# Side-chain changes in a minibinder against FosA

The target is the bacterial glutathione transferase FosA: MITGLNHLNLSVSNIEKSFSFYTQKLNCKPLAKWKRGAYLLAGDLWLCLSLKSNTDSQISSDYTHYAFTVTPEKLKWYRQNIEQLNLNLWQENTSEGDSLYILDPDHHKLELHIGNWQTRLAATKQNPYEDMIFFD

The starting minibinder has this sequence: MSEELFAALKKLAAILEKAYGDQVDGLKANIEFAESGYSEAAEFAEDMADTLSFMIIEADELEKEGKITKEDKEYLFRVRDAVRRYYRENR

Backbone model:
């Protein structure tokens, strides 16, 4: 029986760049750093960085990504400062008011999101997707 | 990288903590890691210059809100420029 997500580990090509990206641009809390890794907190999530000799430099076409919670104020700030922060987007920021889709230094797909699962269910109950079923 | 520049970075981090709070924890960790000899100097300087440039984006608003002084903002610019100069000279 699973009771939660214990941690997420990301393979990175450069510990220095990735540590700075997550602590400075995303405000993760540093817990530990060494030449081959780092431990961070993204809110309450234990996030691990591990140095790997080869990471794929290509941006994957699949939709697999990791979403972090931000406040509405911070999402607006990120959106206004994409160029100054040198953020790379993997999905266009069209009509989506709730999310910004960014790449980390190794092209891991990230999302900055202001909602949660409860707000998503409430919204989709008003306008369900095709064949969508809800469970109580 | 010189002891003088590390001292300036540590002084700056202490100043910024008053307005940025826990947002400087990563900055302080990077300074300590680099000062201990575990960072490549040119890479550290590039990443630090980018970090300080990022913090400058918020500095005007924080000054308007009274959370940092004009003098603290000016020091942030000076230290960022010193780090950029070091990077250009050692890249």
């Amino acid at each position: 029986m699973i009771t939660g997500l214990n941690h997420l580990n990301l393979s990175v090509s450069n510990i220095e760049k990735s540590f700075s990206f997550y602590t400075q641009k995303l405000n993760c809390k540093p817990l530990a750093k060494w030449k081959r890794g780092a431990y961070l907190l993204a809110g309450d999530l234990w996030l691990c960085l591990s140095l790997k000799s080869n990471t794929d430099s290509q941006i994957s076409s699949d939709y697999t990504h990791y979403a972090f919670t931000v406040t509405p104020e911070k999402l607006k700030w990120y959106r206004q400062n994409i160029e100054q922060l040198n953020l790379n987007l993997w999905q266009e920021n069209t009509s989506e008011g709730d999310s910004l889709y960014i790449l980390d230094p190794d092209h891991h797909k990230l999302e900055l999101h202001i909602g949660n699962w409860q707000t998503r269910l409430a919204a989709t109950k008003q306008n369900p997707y095709e064949d969508m079923i809800f469970f109580d | 990288m010189s002891e003088e520049l590390f001292a300036a970075l540590k002084k700056l981090a202490a100043i910024l903590e008053k307005a940025y709070g826990d947002q400087v924890d990563g900055l302080k960790a990077n300074i300590e890691f680099a000062e201990s000899g575990y960072s490549e100097a040119a890479e550290f300087a590039e990443d630090m210059a980018d970090t300080l440039s990022f913090m400058i984006i918020e500095a005007d608003e924080l000054e308007k809100e009274g959370k940092i002084t004009k003098e603290d903002k000016e020091y942030l610019f000076r230290v960022r420029d010193a780090v950029r100069r070091y990077y250009r000279e050692n890249r």

Every structure and binding effect described here is predicted by computer, and none is measured at the bench.

## E to H at position 43

Does changing the binder's E to H at position 43 enhance binding to the target? No, it is predicted to reduce binding relative to the starting design, our first baseline. E43, on the binder's third helix, only grazes the target's N14, yet with histidine there the binder cannot be placed reliably. So faint a contact does little to explain the loss. The change is dropped.

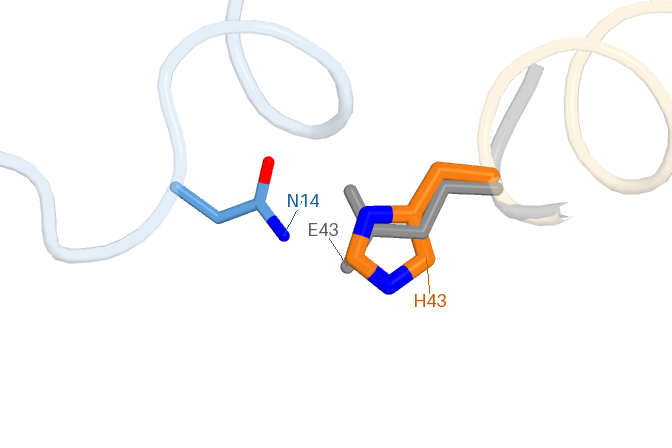
E to H at position 43 beside the target's N14, with the old side chain gray, the new one orange and the target residue blue. Each close-up shows one of several predicted models, with close polar atoms joined by dashes; the discussion ignores those that don't recur across predictions.

## N to G at position 30, F to Y at position 44

What is your verdict on N to G at position 30 with F to Y at position 44: tighter, looser or the same? Far looser, in the prediction. The binder's N30 rests against the target's F19 and hydrogen-bonds to its S20 and K33, while binder F44 has no lasting partner on FosA. The mutant has no dependable binding arrangement. Glycine removes the hydrogen-bonding amide and tends to destabilize helices, making it the likelier culprit, though neither change is tested alone. Both are discarded.

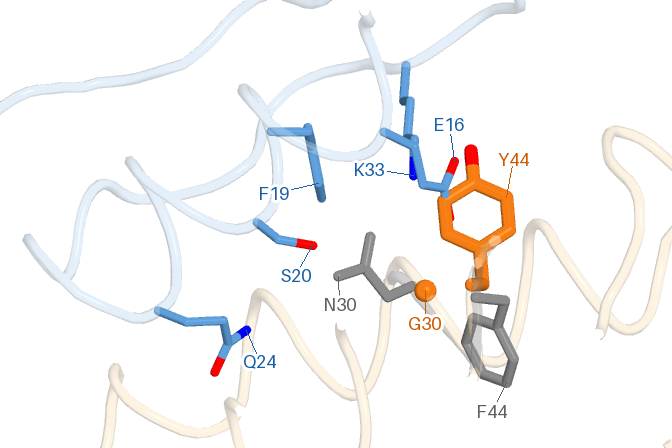
N to G at position 30 and F to Y at position 44, overlaid on the baseline pose near target E16, F19, S20, Q24 and K33.

## T to S at position 51

Should T to S at position 51 count as a gain of binding? No, it is computed to lose binding, so threonine stays. Both residues sit against the target's Q24. Serine keeps the hydroxyl but lacks a methyl group, so it may fill this spot less snugly.

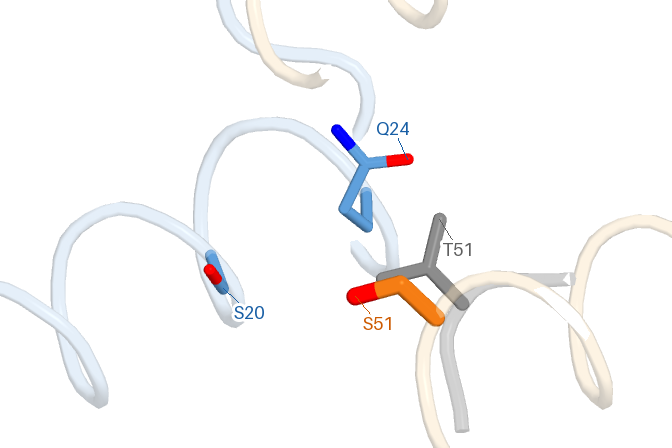
T to S at position 51, with target S20 and Q24.

## F to K at position 33, E to K at position 58

Is F to K at position 33 with E to K at position 58 an upgrade? No, it is a large predicted downgrade, and we keep neither. The binder's F33 lies across the target's K33, W34 and K35, while binder E58 forms a salt bridge with target K74 and touches W77. No convincing complex emerges for the mutant. Each change puts positive charge near a target lysine, so repulsion could add to the loss of the ring and the salt bridge.

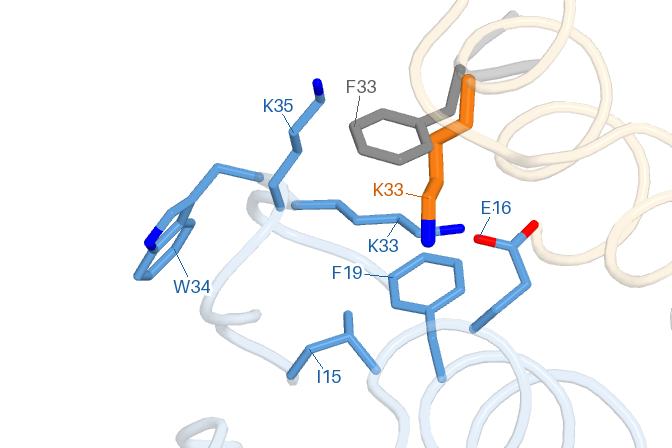
F to K at position 33, superimposed on the baseline pose among target F19, K33, W34 and K35.

## D to E at position 25

Does D to E at position 25 gain or lose affinity compared with the baseline? It loses predicted affinity, and aspartate remains. D25, on the binder's second helix, nestles against the target's P30, whereas the mutant's placement is uncertain. The charge is the same, which suggests that the extra methylene fits poorly here.

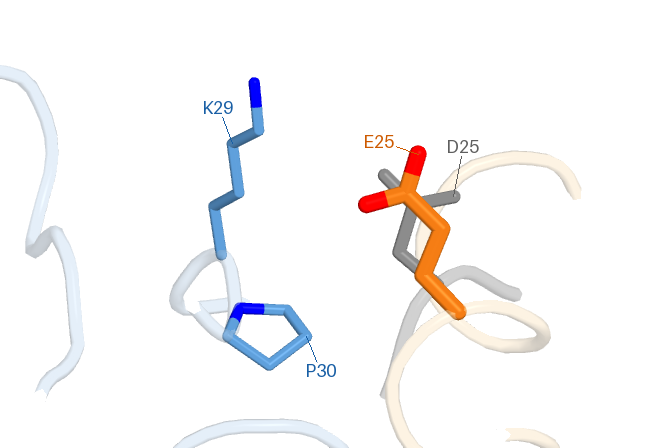
D to E at position 25, next to target K29 and P30.

## Y to W at position 38, M to Y at position 55

Does Y to W at position 38 with M to Y at position 55 enhance binding? No, the pair reduces modelled binding and is set aside. Y38, in a binder loop, leans on the target's K35, and binder M55 brushes target Q24. The mutant finds no well-defined position on FosA. Either bulkier side chain might be hard to accommodate, but we cannot tell which.

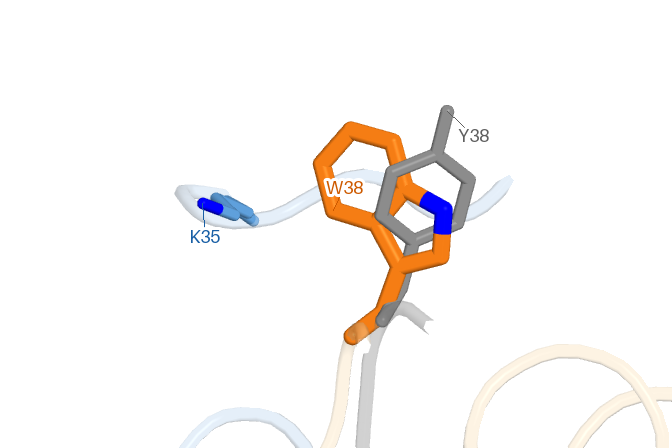
Y to W at position 38, beside target K35.

## Y to H at position 38

Tighter, looser or the same for Y to H at position 38? Looser, by prediction, so tyrosine stays. Where tyrosine lies against the target's K35, histidine only skims K35 and E16. Farther away, binder I57 loses contact with target W77. The smaller, more polar ring probably covers the lysine's hydrocarbon stem less well.

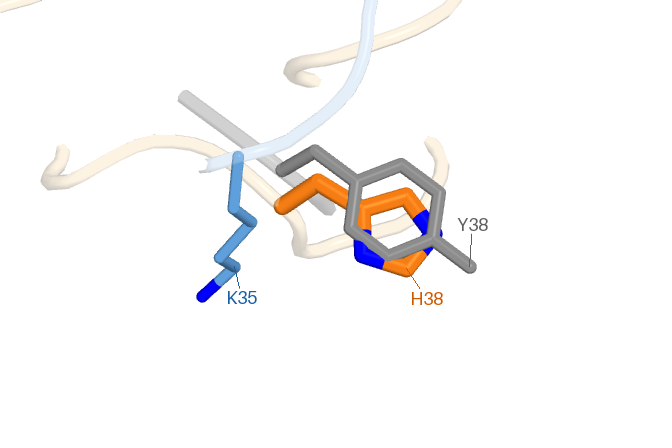
Y to H at position 38, with target K35.

## S to Q at position 36

Is S to Q at position 36 a gain-of-binding mutant? Yes, it is predicted to gain binding, and it becomes the baseline. Neither residue touches the target consistently, so direct contacts do not explain this. Glutamine favors helices more than serine does and may steady the binder's second helix.

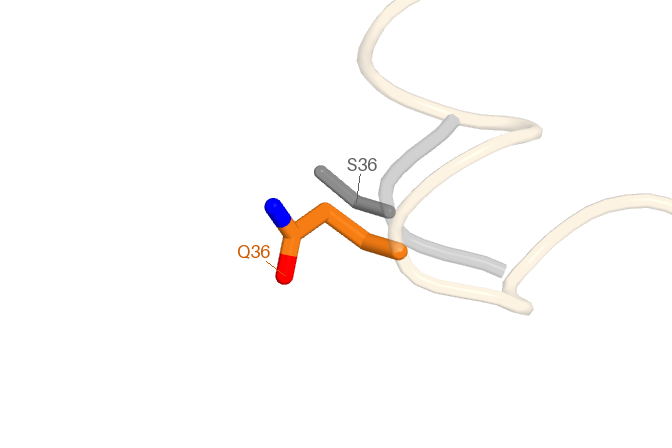
S to Q at position 36, with no target residue near enough to draw.

## E to S at position 43

Would you call E to S at position 43 an upgrade? No, it is a computed downgrade, and glutamate is retained. In the baseline carrying Q36, binder E43 hydrogen-bonds to the target's N14. Serine makes only glancing contact with target N14 and E16, and is probably too short to hold that bond.

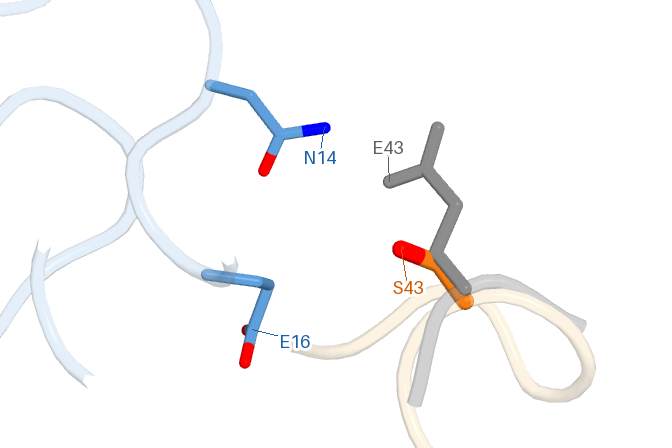
E to S at position 43, near target N14 and E16.

## D to I at position 25, I to V at position 57

Does D to I at position 25 with I to V at position 57 gain or lose affinity? It is expected to lose a great deal, so the baseline stands. Binder D25 meets the target's P30, and binder I57 fits against target Q84 and L85. The mutant cannot be positioned with confidence. One change replaces a small acid with a branched hydrocarbon and the other trims a packing side chain, and either could contribute.

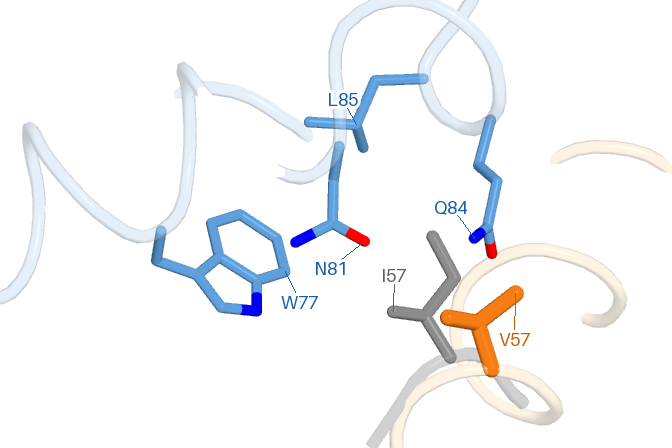
I to V at position 57, overlaid on the baseline pose with target W77, N81, Q84 and L85.

## F to D at position 54

Does F to D at position 54 enhance binding? Yes, it enhances predicted binding, and D54 joins Q36 in the baseline. Phenylalanine presses against the target's K25 and L85. Aspartate still touches L85 and forms a salt bridge with K25. A site occupied by a ring need not require one: this lysine appears better served by an opposite charge.

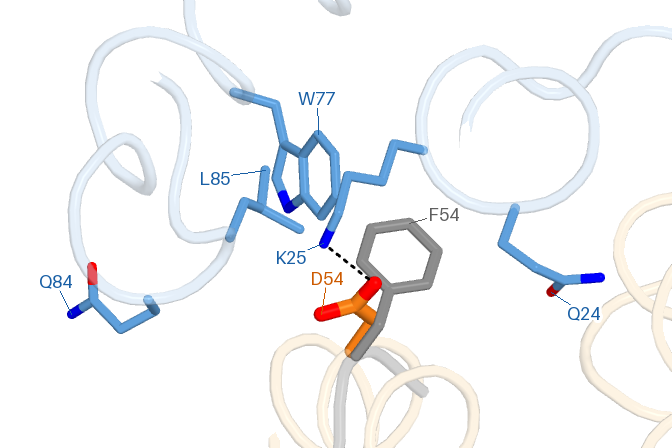
F to D at position 54, among target Q24, K25, W77, Q84 and L85.

## D to E at position 25, Y to R at position 38

How would you judge D to E at position 25 with Y to R at position 38: tighter, looser or the same? Much looser, as modelled, and both are dropped. The original residues contact the target's P30 and K35 respectively, while the mutant yields no trustworthy complex. Glutamate at 25 has already fared poorly alone, and arginine may add repulsion from K35.

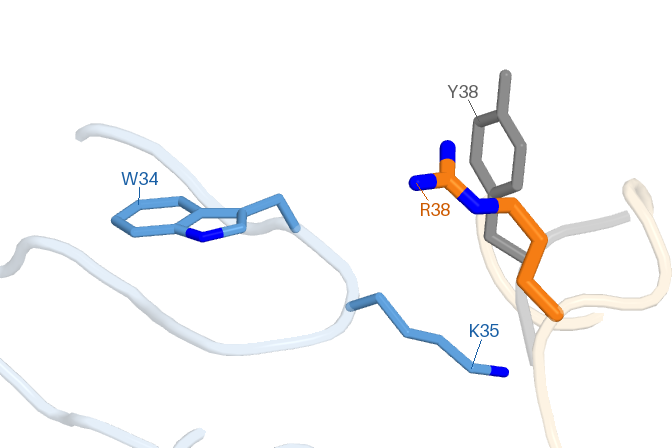
Y to R at position 38, beside target W34 and K35.

## Y to L at position 38, I to T at position 57

Should Y to L at position 38 with I to T at position 57 be considered a gain of binding? No, the predicted loss is large, and the baseline holds. Binder Y38 covers target K35, and binder I57 meets target Q84 and L85, but the mutant's binding mode is unresolved. Losing a flat ring and making a hydrophobic position smaller and more polar could each weaken packing.

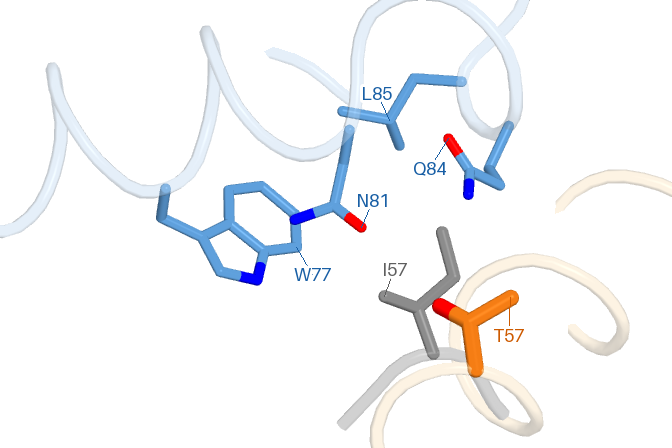
I to T at position 57, superimposed on the baseline pose near target W77, N81, Q84 and L85.

## F to H at position 33, D to F at position 54

Is F to H at position 33 with D to F at position 54 an upgrade? No, it is a steep downgrade in computed binding, and neither is kept. Binder F33 rests on target K33 and W34, while binder D54 pairs with target K25 and touches L85. The mutant has no reliable fit. It undoes the earlier gain at 54 and puts a smaller, polar ring at 33, so histidine cannot be given all the blame.

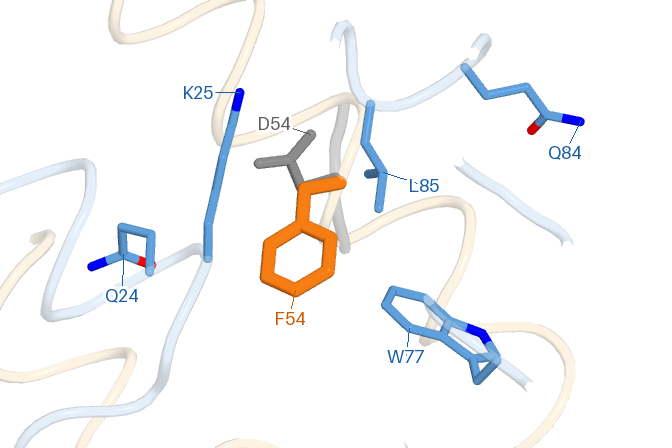
D to F at position 54, with target Q24, K25, W77, Q84 and L85.

## D to E at position 50, T to S at position 51

Does D to E at position 50 with T to S at position 51 gain or lose affinity? It gains predicted affinity, and both changes enter the baseline. Binder D50 has no persistent target contact, but the longer glutamate reaches the target's K25 to form a salt bridge. Position 51 stays against target Q24. Since serine alone is unfavorable in the starting design, E50 is the probable source of the gain, although it is never tested separately.

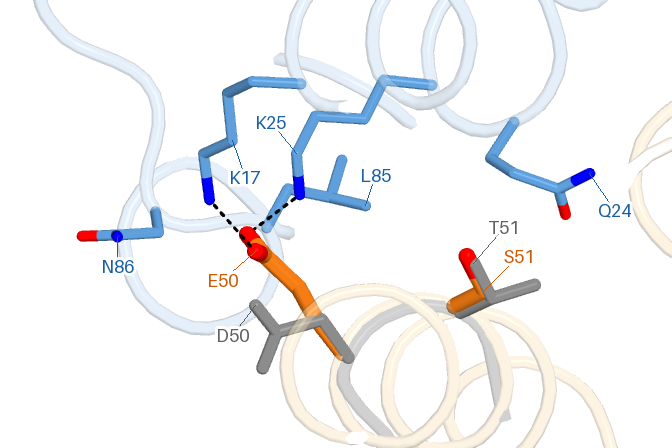
D to E at position 50 and T to S at position 51, with target K17, Q24, K25, L85 and N86.

## Y to F at position 38

What is your call on Y to F at position 38: tighter, looser or the same? About the same, by prediction, so the baseline keeps tyrosine. Both rings lie against the target's K35. This suggests that the six-membered ring does the work and the hydroxyl adds little.

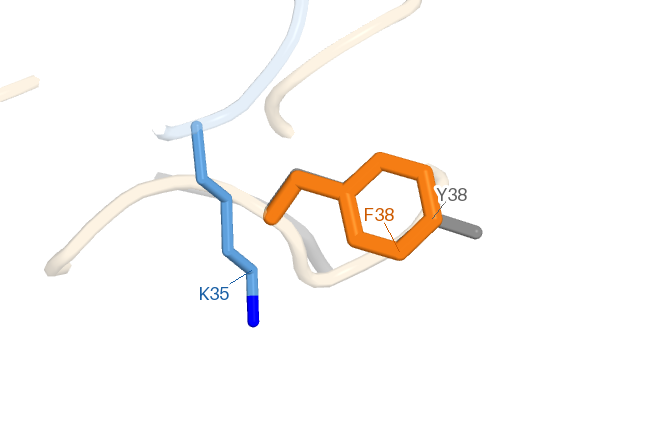
Y to F at position 38, next to target K35.

## Q to F at position 23, F to S at position 33

Does Q to F at position 23 with F to S at position 33 qualify as a gain of binding? No, modelled binding falls sharply, and both are discarded. Binder Q23 lightly brushes the target's Q24, N27 and K74, whereas binder F33 sits against target E16, K33, W34 and K35. The mutant's position on FosA is uncertain. Removing that well-packed ring is the more plausible cause, though the change at 23 may share the responsibility.

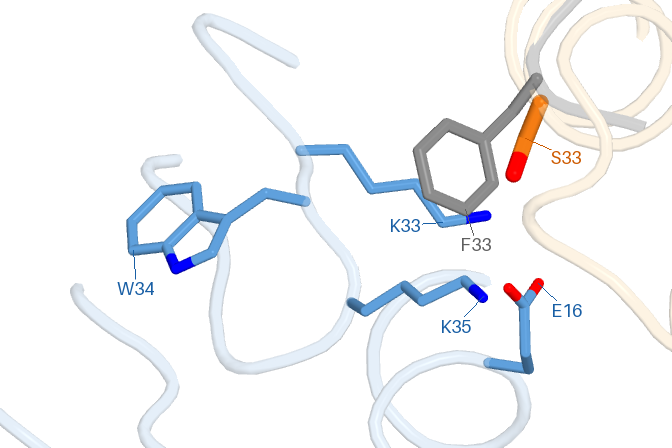
F to S at position 33, overlaid on the baseline pose with target E16, K33, W34 and K35.

## Q to T at position 23

Is Q to T at position 23 an upgrade? No, it is a predicted downgrade, and glutamine stays. In place of glutamine's faint contacts, threonine settles against the target's Q24, makes a backbone hydrogen bond with it and hydrogen-bonds to target N27. Binder D22 also gains contact with target K29. These additions do not explain the result, and they remind us that more contacts need not mean a better design.

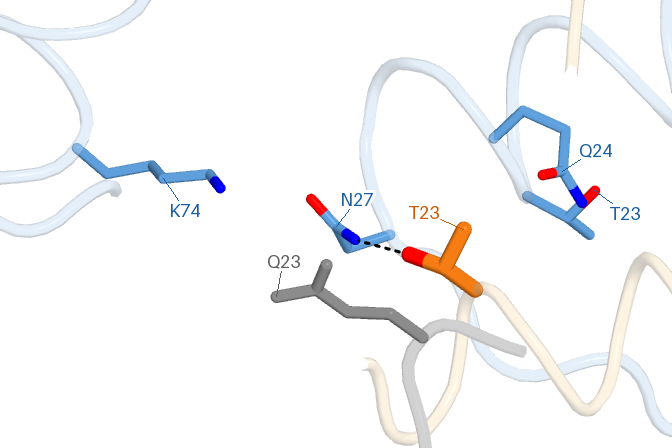
Q to T at position 23, near target T23, Q24, N27 and K74.

## Q to R at position 23, D to V at position 47

Does Q to R at position 23 with D to V at position 47 gain or lose affinity against the baseline? It gains computed affinity, and both changes are kept. Arginine, like glutamine, stays at the fringe, grazing target Q24, N27 and W77. Binder D47 has a salt bridge with target K17 but sits close to the negative E16 beside it, whereas valine packs against both. Relief from repulsion may outweigh the lost bridge, although the two changes are not separated.

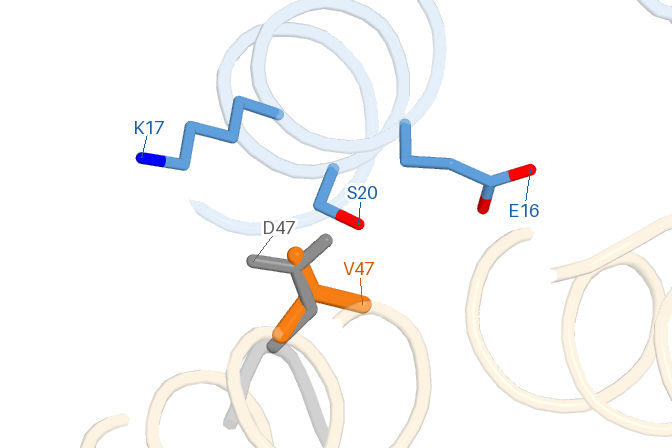
D to V at position 47, with target E16, K17 and S20.

## The resulting design

This last mutant is the best overall and is predicted to bind far better than the starting design. It carries Q to R at position 23, S to Q at 36, D to V at 47, D to E at 50, T to S at 51 and F to D at 54.

Its sequence is: MSEELFAALKKLAAILEKAYGDRVDGLKANIEFAEQGYSEAAEFAEVMAESLSDMIIEADELEKEGKITKEDKEYLFRVRDAVRRYYRENR

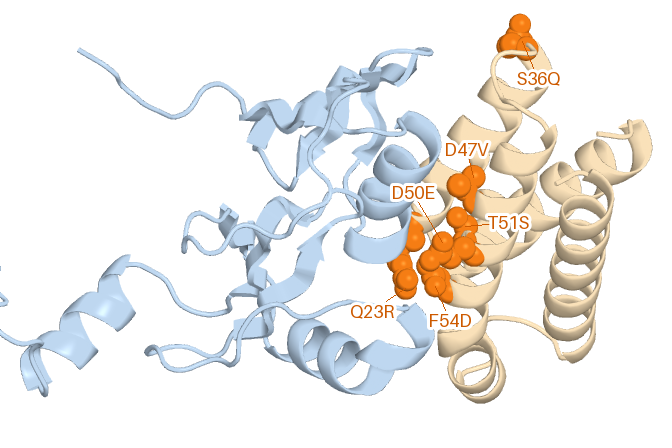
The whole final complex, with the target pale blue, the binder pale orange and side chains that differ from the start as orange spheres.

## What FosA wants from a binder

The final interface is modelled with confidence and rests on the binder's second and third helices and the loop between them. On the second helix, the predictions favor a short aspartate at 25 against target P30, an amide at 30 that hydrogen-bonds to target S20 and K33, and phenylalanine at 33 over target K33, W34 and K35. The evidence for 30 and 33 comes from paired changes. Glutamine is preferred to serine at 36, despite having no steady contact. In the loop, position 38 suits tyrosine or phenylalanine against target K35.

On the third helix, the predictions favor glutamate at 43, which reaches target N14, and acids at 50 and 54 that pair with target K25. The best design also places valine at 47 against the oppositely charged E16 and K17 of the target, and isoleucine at 57 among target W77, N81, Q84 and L85.

The predictions argue against positive charges at 33, 38 and 58, near target lysines, and against shrinking the side chains at 30, 33 and 57, though these warnings all rest on paired changes. Single changes advise against lengthening the acid at 25, and against threonine at 23, histidine at 38, and histidine or serine at 43.